Side-chain substitutions in an antibody Fv against a Bacillaceae DUF1878 family protein

The target, a DUF1878 family protein from Bacillaceae, has this sequence: MEAIHKRLDKIEFHMRLLAKMKEEGEYPFYRMVIEQGLTEEELIEVYKLCAEVNKKMHEQVEEGLLSRSSLLTHFVGMLNIKLDPLSTIRAIQAQEKLYQELMETLLKVSPYR

The starting antibody Fv is: VH: QVQLQESGPGLVKPSETLSLTCTVSGFSVSKYLLHWVRQAPGKGLEWLGVILFNVRTIYNTPFTSRLTISVDTSKNQFSLKLSSVTAADTAVYYCARQFFVYLDHWGQGTLVTVSS VL: EIVLTQSPDFQSVTPKEKVTITCRASQSVGSPLHWYQQKPDQSPKLLIKHASTLHSGIPSRFSGSGSGTDFTLTINSLEAEDAATYYCQQSNNVPYTFGQGTKLEIK

Folding the sequences together gives this model.
């Protein structure tokens, strides 16, 4: 029990150091994952959500029926409750080239600045 | 246990503002999408709008000029204000929580009558 | 706006029979179509989510099917407590919309 506790303390400390490293400033979404305590499974589910909403966006564009509010509502409604929606959208936009267009589209929905 | 409860005046005069509060327990108003839905006597369900806390509020088109949905995190409440009411706004008003993409919990509803 | 049209508007049904209620969307909604039950003087209660997934605590006699524009709620072996109004609802597009309702009564 003490050995497990000390290992968890060391892991937590290493996670805090990784979150502060300047070289990893190019990974703002992984920093949020660490800081908010997402599991690997939870991270996978966030990426599945990105893929689902991205597919929906491209289908809407192909049909000429793009609805940014519908995409945003879908993304925010499904997003892991540990993650702040706007911070997460901006972090994924900065980190994941594949989802840059999607995140730009979500951010175009006013009125939150 | 997840619970939602609507409260507010049951009678509102025409041209005035209808104001309702939904008090929730078992979850934080800042963590879920929160909806208002109404039902006129003997009629079907009508979606009014949703608040995405710290992101956006989205209203059904007929209500965009009259409806305001807001959140008070310190009281764990969210509210509805509908201005310039008429008899057509007489309805049972429900608050509801969205989980994923469906409304999994509803308040018991409160009747608001618009009459002189 | 996506219009959901239910059929029938009203049905009187004998206990133990199978009941089928349909919902047709004016344009494709995919699988974000849900079914709610509303008993007299009560709030709506979620029955089926994502067209076919039974919500927690709902009896297995309820089932849903469909995708795109055509959806069905089925009640196998109707019970007296199933007398209610049933609504389909889509969350594929904002504004969210409901069907006009189907009222079931017991003969």
């Amino acid at each position: 029990m003490e050995a497990i506790h000390k290992r968890l303390d060391k892991i937590e400390f290493h996670m805090r150091l990784l979150a502060k490293m300047k070289e990893e400033g190019e990974y703002p979404f992984y920093r949020m994952v660490i800081e908010q305590g997402l599991t690997e499974e939870e991270l996978i589910e966030v990426y599945k959500l990105c893929a689902e909403v991205n597919k929906k966006m491209h289908e809407q564009v192909e049909e000429g029926l793009l609805s940014r509010s519908s995409l945003l509502t879908h993304f925010v409604g499904m997003l892991n409750i540990k993650l702040d929606p706007l911070s997460t959208i901006r972090a994924i936009q900065a980190q994941e080239k594949l989802y840059q267009e999607l995140m730009e589209t979500l951010l175009k929905v006013s009125p939150y600045r | 246990q997840v619970q939602l409860q609507e409260s507010g005046p049951g009678l509102v005069k025409p041209s005035e503002t209808l104001s309702l509060t939904c008090t929730v327990s078992g979850f934080s108003v800042s963590k879920y999408l929160l909806h208002w839905v109404r039902q006129a006597p003997g009629k079907g369900l009508e979606w009014l709008g949703v608040i995405l806390f710290n992101v956006r509020t989205i209203y059904n088109t007929p209500f965009t000029s009259r409806l305001t949905i807001s959140v008070d995190t310190s009281k764990n409440q969210f509210s509805l204000k509908l201005s310039s009411v008429t008899a057509a706004d007489t309805a049972v008003y429900y608050c509801a929580r969205q989980f994923f993409v469906y409304l999994d919990h509803w308040g018991q509803g409160t009747l608001v009558t618009v009459s002189s | 706006e996506i219009v959901l049209t239910q059929s029938p508007d009203f049905q009187s049904v004998t206990p133990k029979e199978k009941v089928t209620i349909t919902c047709r969307a004016s344009q494709s909604v995919g699988s974000p179509l849900h079914w709610y039950q509303q008993k007299p003087d009560q709030s709506p209660k979620l029955l089926i989510k994502h067209a076919s997934t039974l919500h927690s605590g709902i009896p297995s006699r309820f089932s849903g099917s469909g995708s795109g524009t055509d959806f069905t709620l089925t009640i196998n072996s109707l019970e007296a407590e199933d007398a209610a109004t049933y609504y389909c609802q889509q969350s594929n597009n904002v504004p969210y919309t409901f069907g006009q309702g189907t009222k079931l009564e017991i003969k």

Antibody residues are marked HC (heavy chain) or LC (light chain), and unmarked residues belong to the target. Numbering runs sequentially along each chain. All structures and binding effects described here are computed, not measured.

The site centres on a helical stretch of the target from Ser69 to Met78. LC Val94 and LC Tyr96 meet Thr73, HC Leu33 and HC Leu52 cover Val76, and HC Phe100 and HC Val101 rest on Met78. Around this helix, the antibody reaches Lys56, Ile81, Pro85, Leu86 and the segment from Val109 to Pro111. Each round alters the parent sequence, meaning the best design so far.

Round 1 makes HC p.Phe100Lys in CDR-H3, and predicted binding is stronger. Both side chains lie against Met78, so lysine may preserve the nonpolar contact while offering solvent a charged tip. Elsewhere, HC Phe53 gains Pro85 and HC Val55 loses Leu72. The substitution enters the parent sequence.

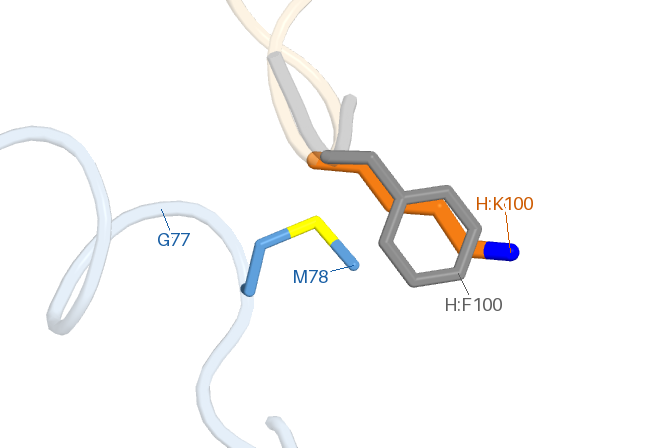
HC p.Phe100Lys beside Gly77 and Met78, with the old side chain gray, the new one orange and target residues blue. These views use one predicted model apiece and draw its polar contacts as dashes; the text counts only contacts that most of the models share.

Round 2 combines HC p.Arg56Val/LC p.Val94Arg, and the variant is far less likely to bind, by the model. In the parent sequence, HC Arg56 of CDR-H2 lies along Leu72, Val109 and Pro111 and hydrogen-bonds to the Val109 backbone, while LC Val94 of CDR-L3 fits against Ser70 and Thr73. The variant cannot be placed reliably, and neither substitution can be blamed alone. Both are dropped.

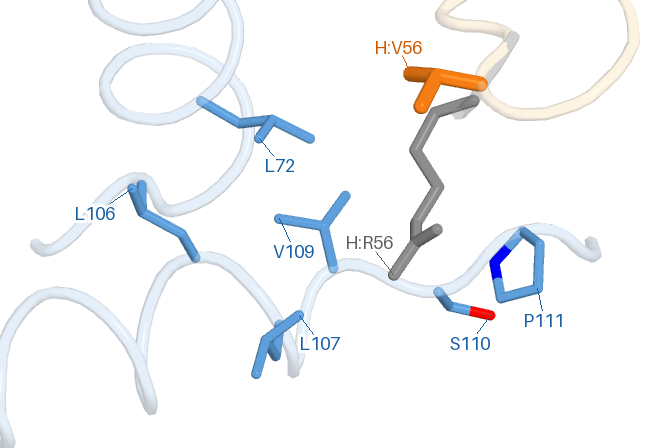
HC p.Arg56Val, laid onto the earlier pose, near Leu72, Val109 and Pro111.

Round 3 tries LC p.Asn92Gln in CDR-L3, leaving predicted binding about the same. Either residue bonds to Lys56 through its own backbone, which plausibly makes side-chain length unimportant. The parent sequence stands.

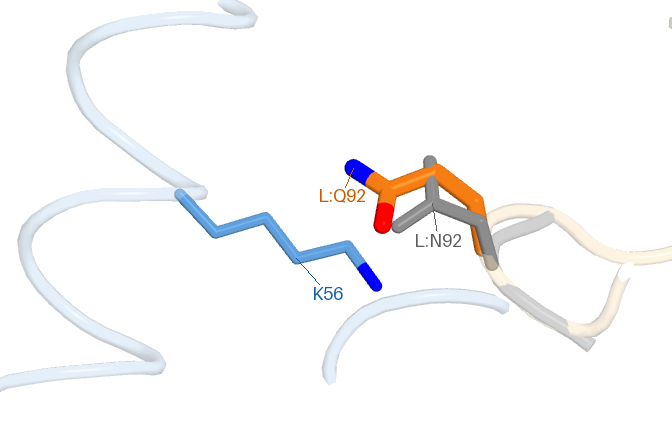
LC p.Asn92Gln beside Lys56.

Round 4, LC p.Val94Thr, comes out roughly level in the prediction. Threonine, shaped much like valine, keeps the backbone bond to Ser70 and the Thr73 contact, and adds hydrogen bonds to Ser69 and Ser70. HC Tyr59 also meets Tyr112. The new bonds may only repay the cost of taking a hydroxyl out of water. Valine stays.

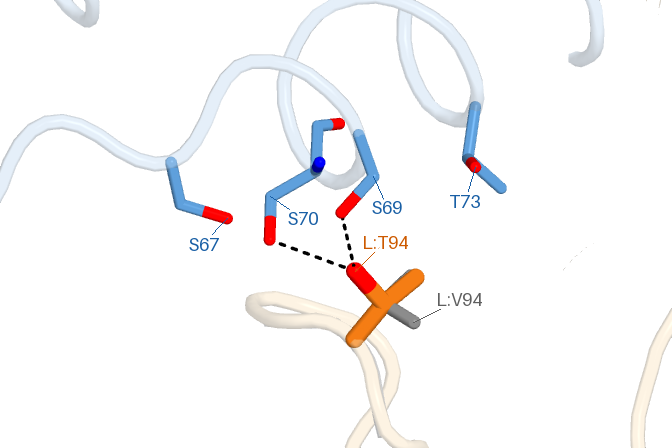
LC p.Val94Thr among Ser67, Ser69, Ser70 and Thr73.

Round 5 introduces LC p.Val94Ala, which is predicted to diminish binding greatly. No dependable structure of the complex results. Alanine lacks the branches that valine sets against Ser70 and Thr73, suggesting that this space needs filling. The substitution is discarded.

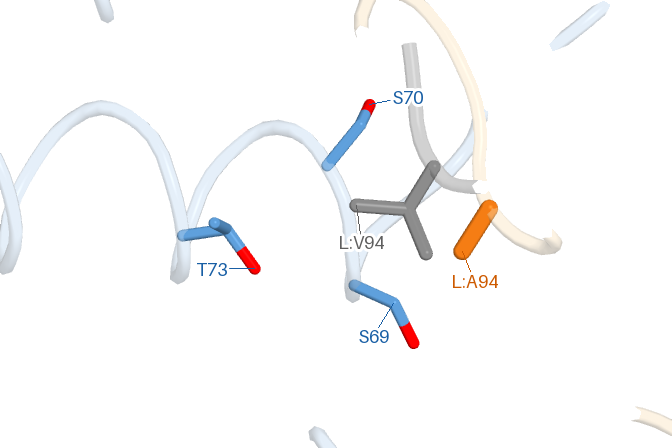
LC p.Val94Ala with Ser69, Ser70 and Thr73.

Round 6 makes HC p.Lys100Val, and predicted binding is much weaker. The antibody's placement becomes uncertain. Both phenylalanine and lysine reach Met78, whereas short, β-branched valine may miss it or distort the loop. Lysine is retained.

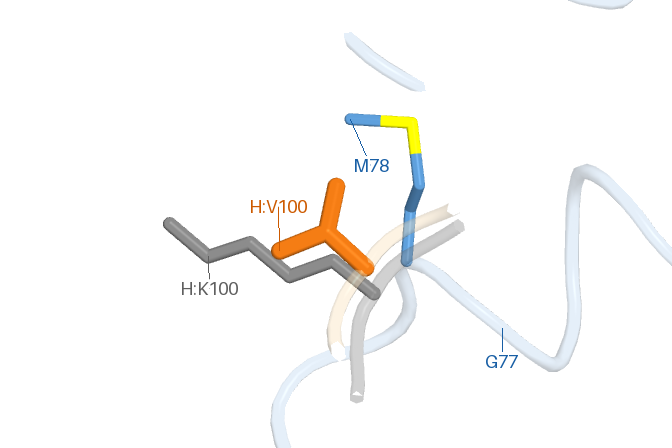
HC p.Lys100Val beside Gly77 and Met78.

Round 7 tests the neighbouring HC p.Val101Lys, with essentially no change in predicted binding. Lysine maintains the Met78 contact and extends to His74, but the added reach brings no evident benefit. It is not carried forward.

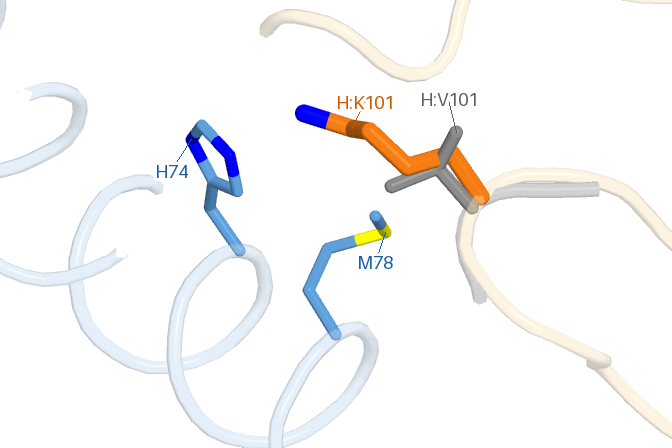
HC p.Val101Lys with His74 and Met78.

Round 8, LC p.Tyr96His in CDR-L3, comes out behind in the prediction. Tyrosine presses against Thr73, which histidine only grazes. The smaller, more polar ring probably covers it less well, even though LC Val94 picks up Ser69. Tyrosine stays.

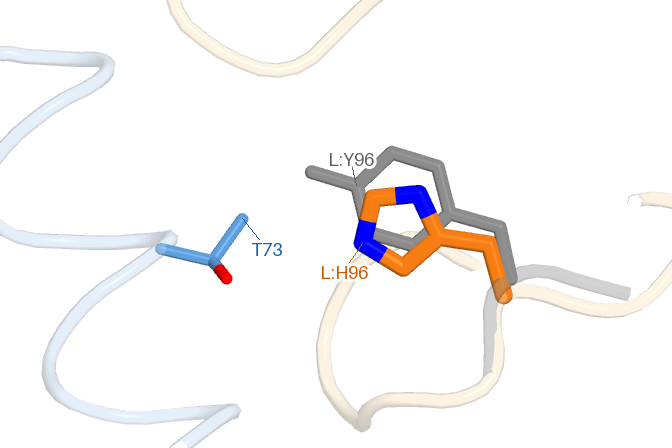
LC p.Tyr96His beside Thr73.

Round 9 pairs HC p.Tyr32Ile/LC p.Val94Thr, and the variant is about as likely to bind, by the model. In CDR-H1, isoleucine gives up tyrosine's contact with Ile81, and HC Leu33 loses Gly77. LC Thr94 again bonds to Ser69 and Ser70, though without resting on Thr73. Since threonine alone is neutral, the Ile81 contact appears dispensable. Neither substitution is kept.

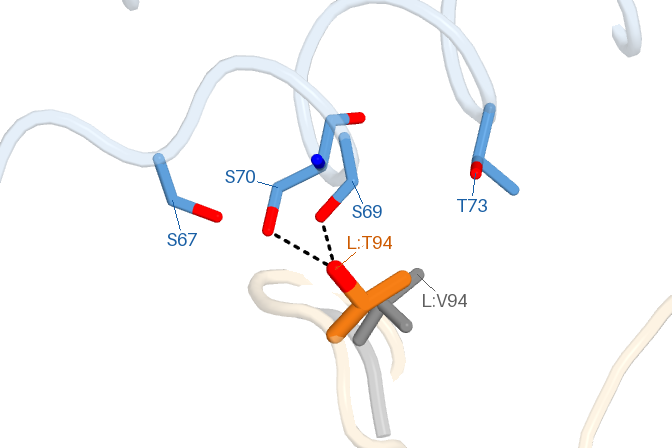
LC p.Val94Thr with Ser67, Ser69, Ser70 and Thr73.

Round 10 changes CDR-H2 with HC p.Phe53Asn/p.Val55Ala, and predicted binding holds about steady. HC Asn53 keeps Pro85 but not Val76, and HC Ala55 lets go of Leu86. Meanwhile HC Arg56 gains a hydrogen bond to the Leu106 backbone, which may offset the lost packing. The parent sequence is unchanged.

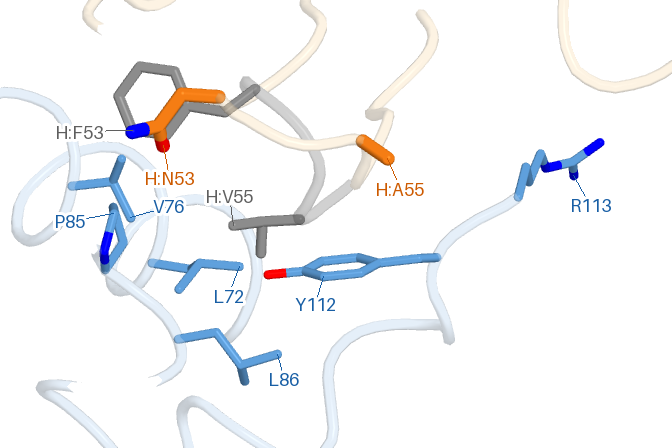
HC p.Phe53Asn/p.Val55Ala near Val76, Pro85 and Leu86.

Round 11 makes HC p.Val55Ile/p.Arg56Ala, a pair predicted to boost binding. Where valine meets only Leu86, isoleucine spans Leu72, Pro85 and Leu86, and its backbone bonds to Ser110. Alanine merely skims arginine's former partners, Leu72, Val109 and Pro111. Elsewhere, HC Lys100 forms a main-chain bond with Gly77 and LC Val94 reaches Ser69, while HC Leu33 loses Gly77, HC Phe53 loses Pro85 and LC Tyr96 loses Thr73. Fuller coverage of the hydrophobic patch is a plausible cause, but neither substitution is tested alone. Both join the parent sequence.

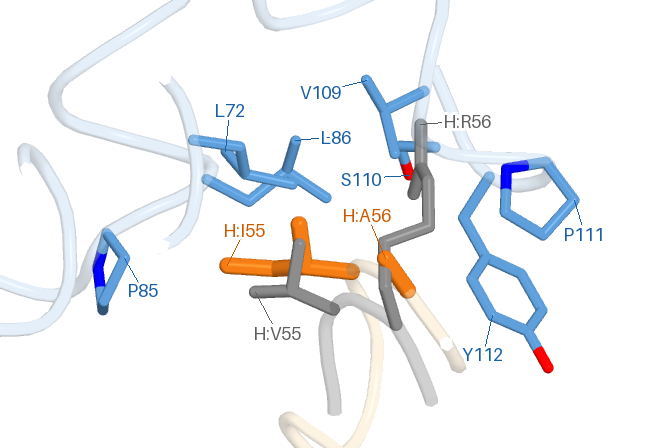
HC p.Val55Ile/p.Arg56Ala with Leu72, Pro85, Leu86 and Val109 through Tyr112.

Round 12 tries LC p.Val94Gln, and predicted binding is weaker. Glutamine hydrogen-bonds to Ser69 and Thr73 and keeps the serine contacts, while HC Ile55 gains Val76. However, valine's packing against Thr73 is gone. A compact, branched shape seems to matter more here than added polar bonds, and valine remains.

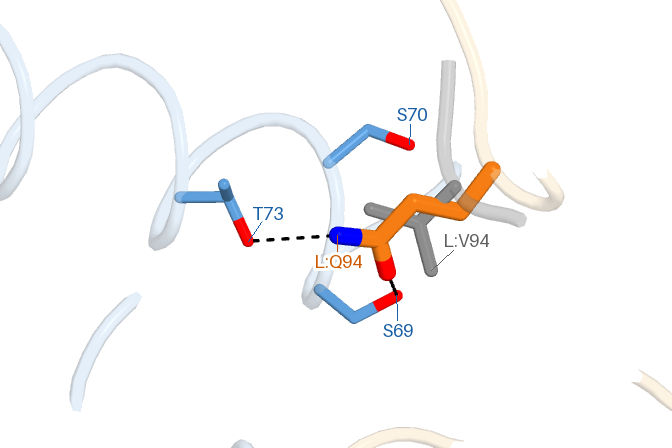
LC p.Val94Gln among Ser69, Ser70 and Thr73.

Round 13, HC p.Ile55Asp, gives a variant less likely to bind, by the model. Aspartate leaves Leu72, Pro85 and Leu86, loses the Ser110 bond and only brushes Pro111 through Arg113. HC Phe53 now meets Val76, Pro85 and Leu86. Burying a carboxylate on this nonpolar surface is probably too costly. Isoleucine is retained.

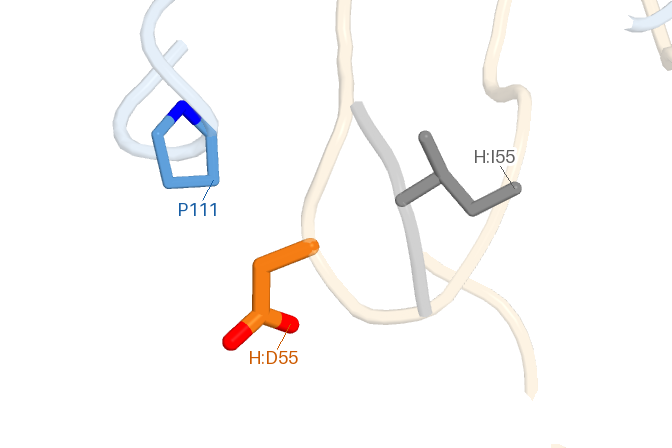
HC p.Ile55Asp near Pro111, with the old binder laid onto the new pose.

Round 14 tests HC p.Ile55Ser, which comes out far behind in the prediction. Serine likewise forfeits isoleucine's contacts and scarcely reaches Pro111, while HC Phe53 gains Val76 and Pro85. Lost hydrophobic packing is again a likely cause, although the contacts do not explain why serine fares worse than aspartate. Alanine's tolerance in round 10 may reflect its different neighbours, including HC Arg56. The parent sequence stands.

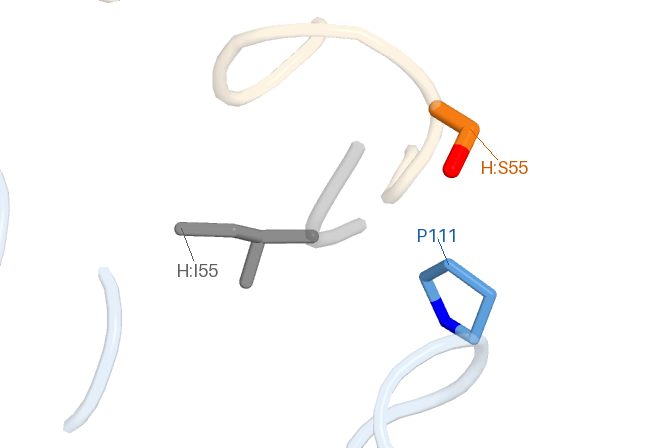
HC p.Ile55Ser near Pro111, with the old binder laid onto the new pose.

Round 15 introduces HC p.Phe53Arg, and predicted binding is stronger. In the parent sequence, phenylalanine makes only glancing contact with Tyr112. Arginine lies across Val76 and Pro85 and hydrogen-bonds to the backbone of Leu83. Its long stem and polar tip appear to suit a nonpolar surface bordered by a loop. HC Asn54 also bonds to Asp84, HC Leu33 regains Gly77, and HC Leu52 trades Val76 for Thr73, while HC Tyr32 loses Ile81 and HC Lys100 loses its Gly77 bond. The substitution is kept.

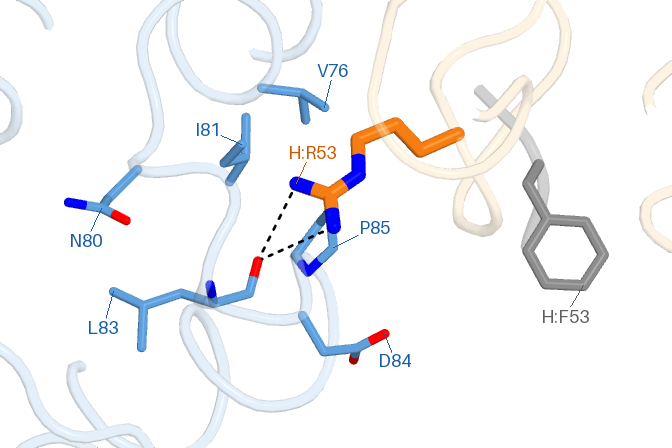
HC p.Phe53Arg with Val76, Leu83, Asp84 and Pro85, the old binder laid onto the new pose.

The best design overall carries HC p.Phe53Arg/p.Val55Ile/p.Arg56Ala/p.Phe100Lys and an unchanged LC. Its interface is modelled with confidence, and its predicted binding is far stronger than that of the start. Its sequence is: VH: QVQLQESGPGLVKPSETLSLTCTVSGFSVSKYLLHWVRQAPGKGLEWLGVILRNIATIYNTPFTSRLTISVDTSKNQFSLKLSSVTAADTAVYYCARQFKVYLDHWGQGTLVTVSS VL: EIVLTQSPDFQSVTPKEKVTITCRASQSVGSPLHWYQQKPDQSPKLLIKHASTLHSGIPSRFSGSGSGTDFTLTINSLEAEDAATYYCQQSNNVPYTFGQGTKLEIK

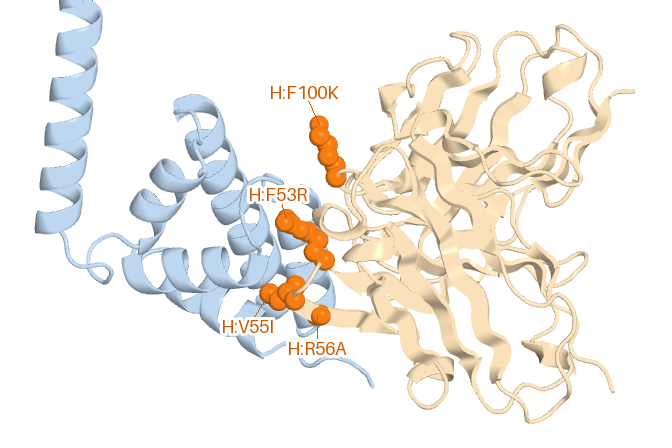
The whole final complex, with the target pale blue, the binder pale orange and side chains that differ from the start as orange spheres.

Against this target, the predictions favor a binder that covers the central helix and the adjoining Pro85 and Leu86 patch. In CDR-H2, that means arginine at HC 53 to combine packing with a bond to the target's backbone, and hydrophobic isoleucine at HC 55, paired here with alanine at HC 56. Along the helix, they favor leucines at HC 33 and HC 52 left in place, a long lysine at HC 100 against Met78, a β-branched valine or threonine at LC 94 by Ser70, and tyrosine at LC 96 over Thr73. HC 32, HC 101 and LC 92 tolerate the replacements tried.

The predictions disfavor small polar or acidic residues at HC 55, valine at HC 100, histidine at LC 96, and either shrinking or lengthening LC 94. Added hydrogen bonds alone do not ensure stronger predicted binding, especially where they displace close nonpolar packing.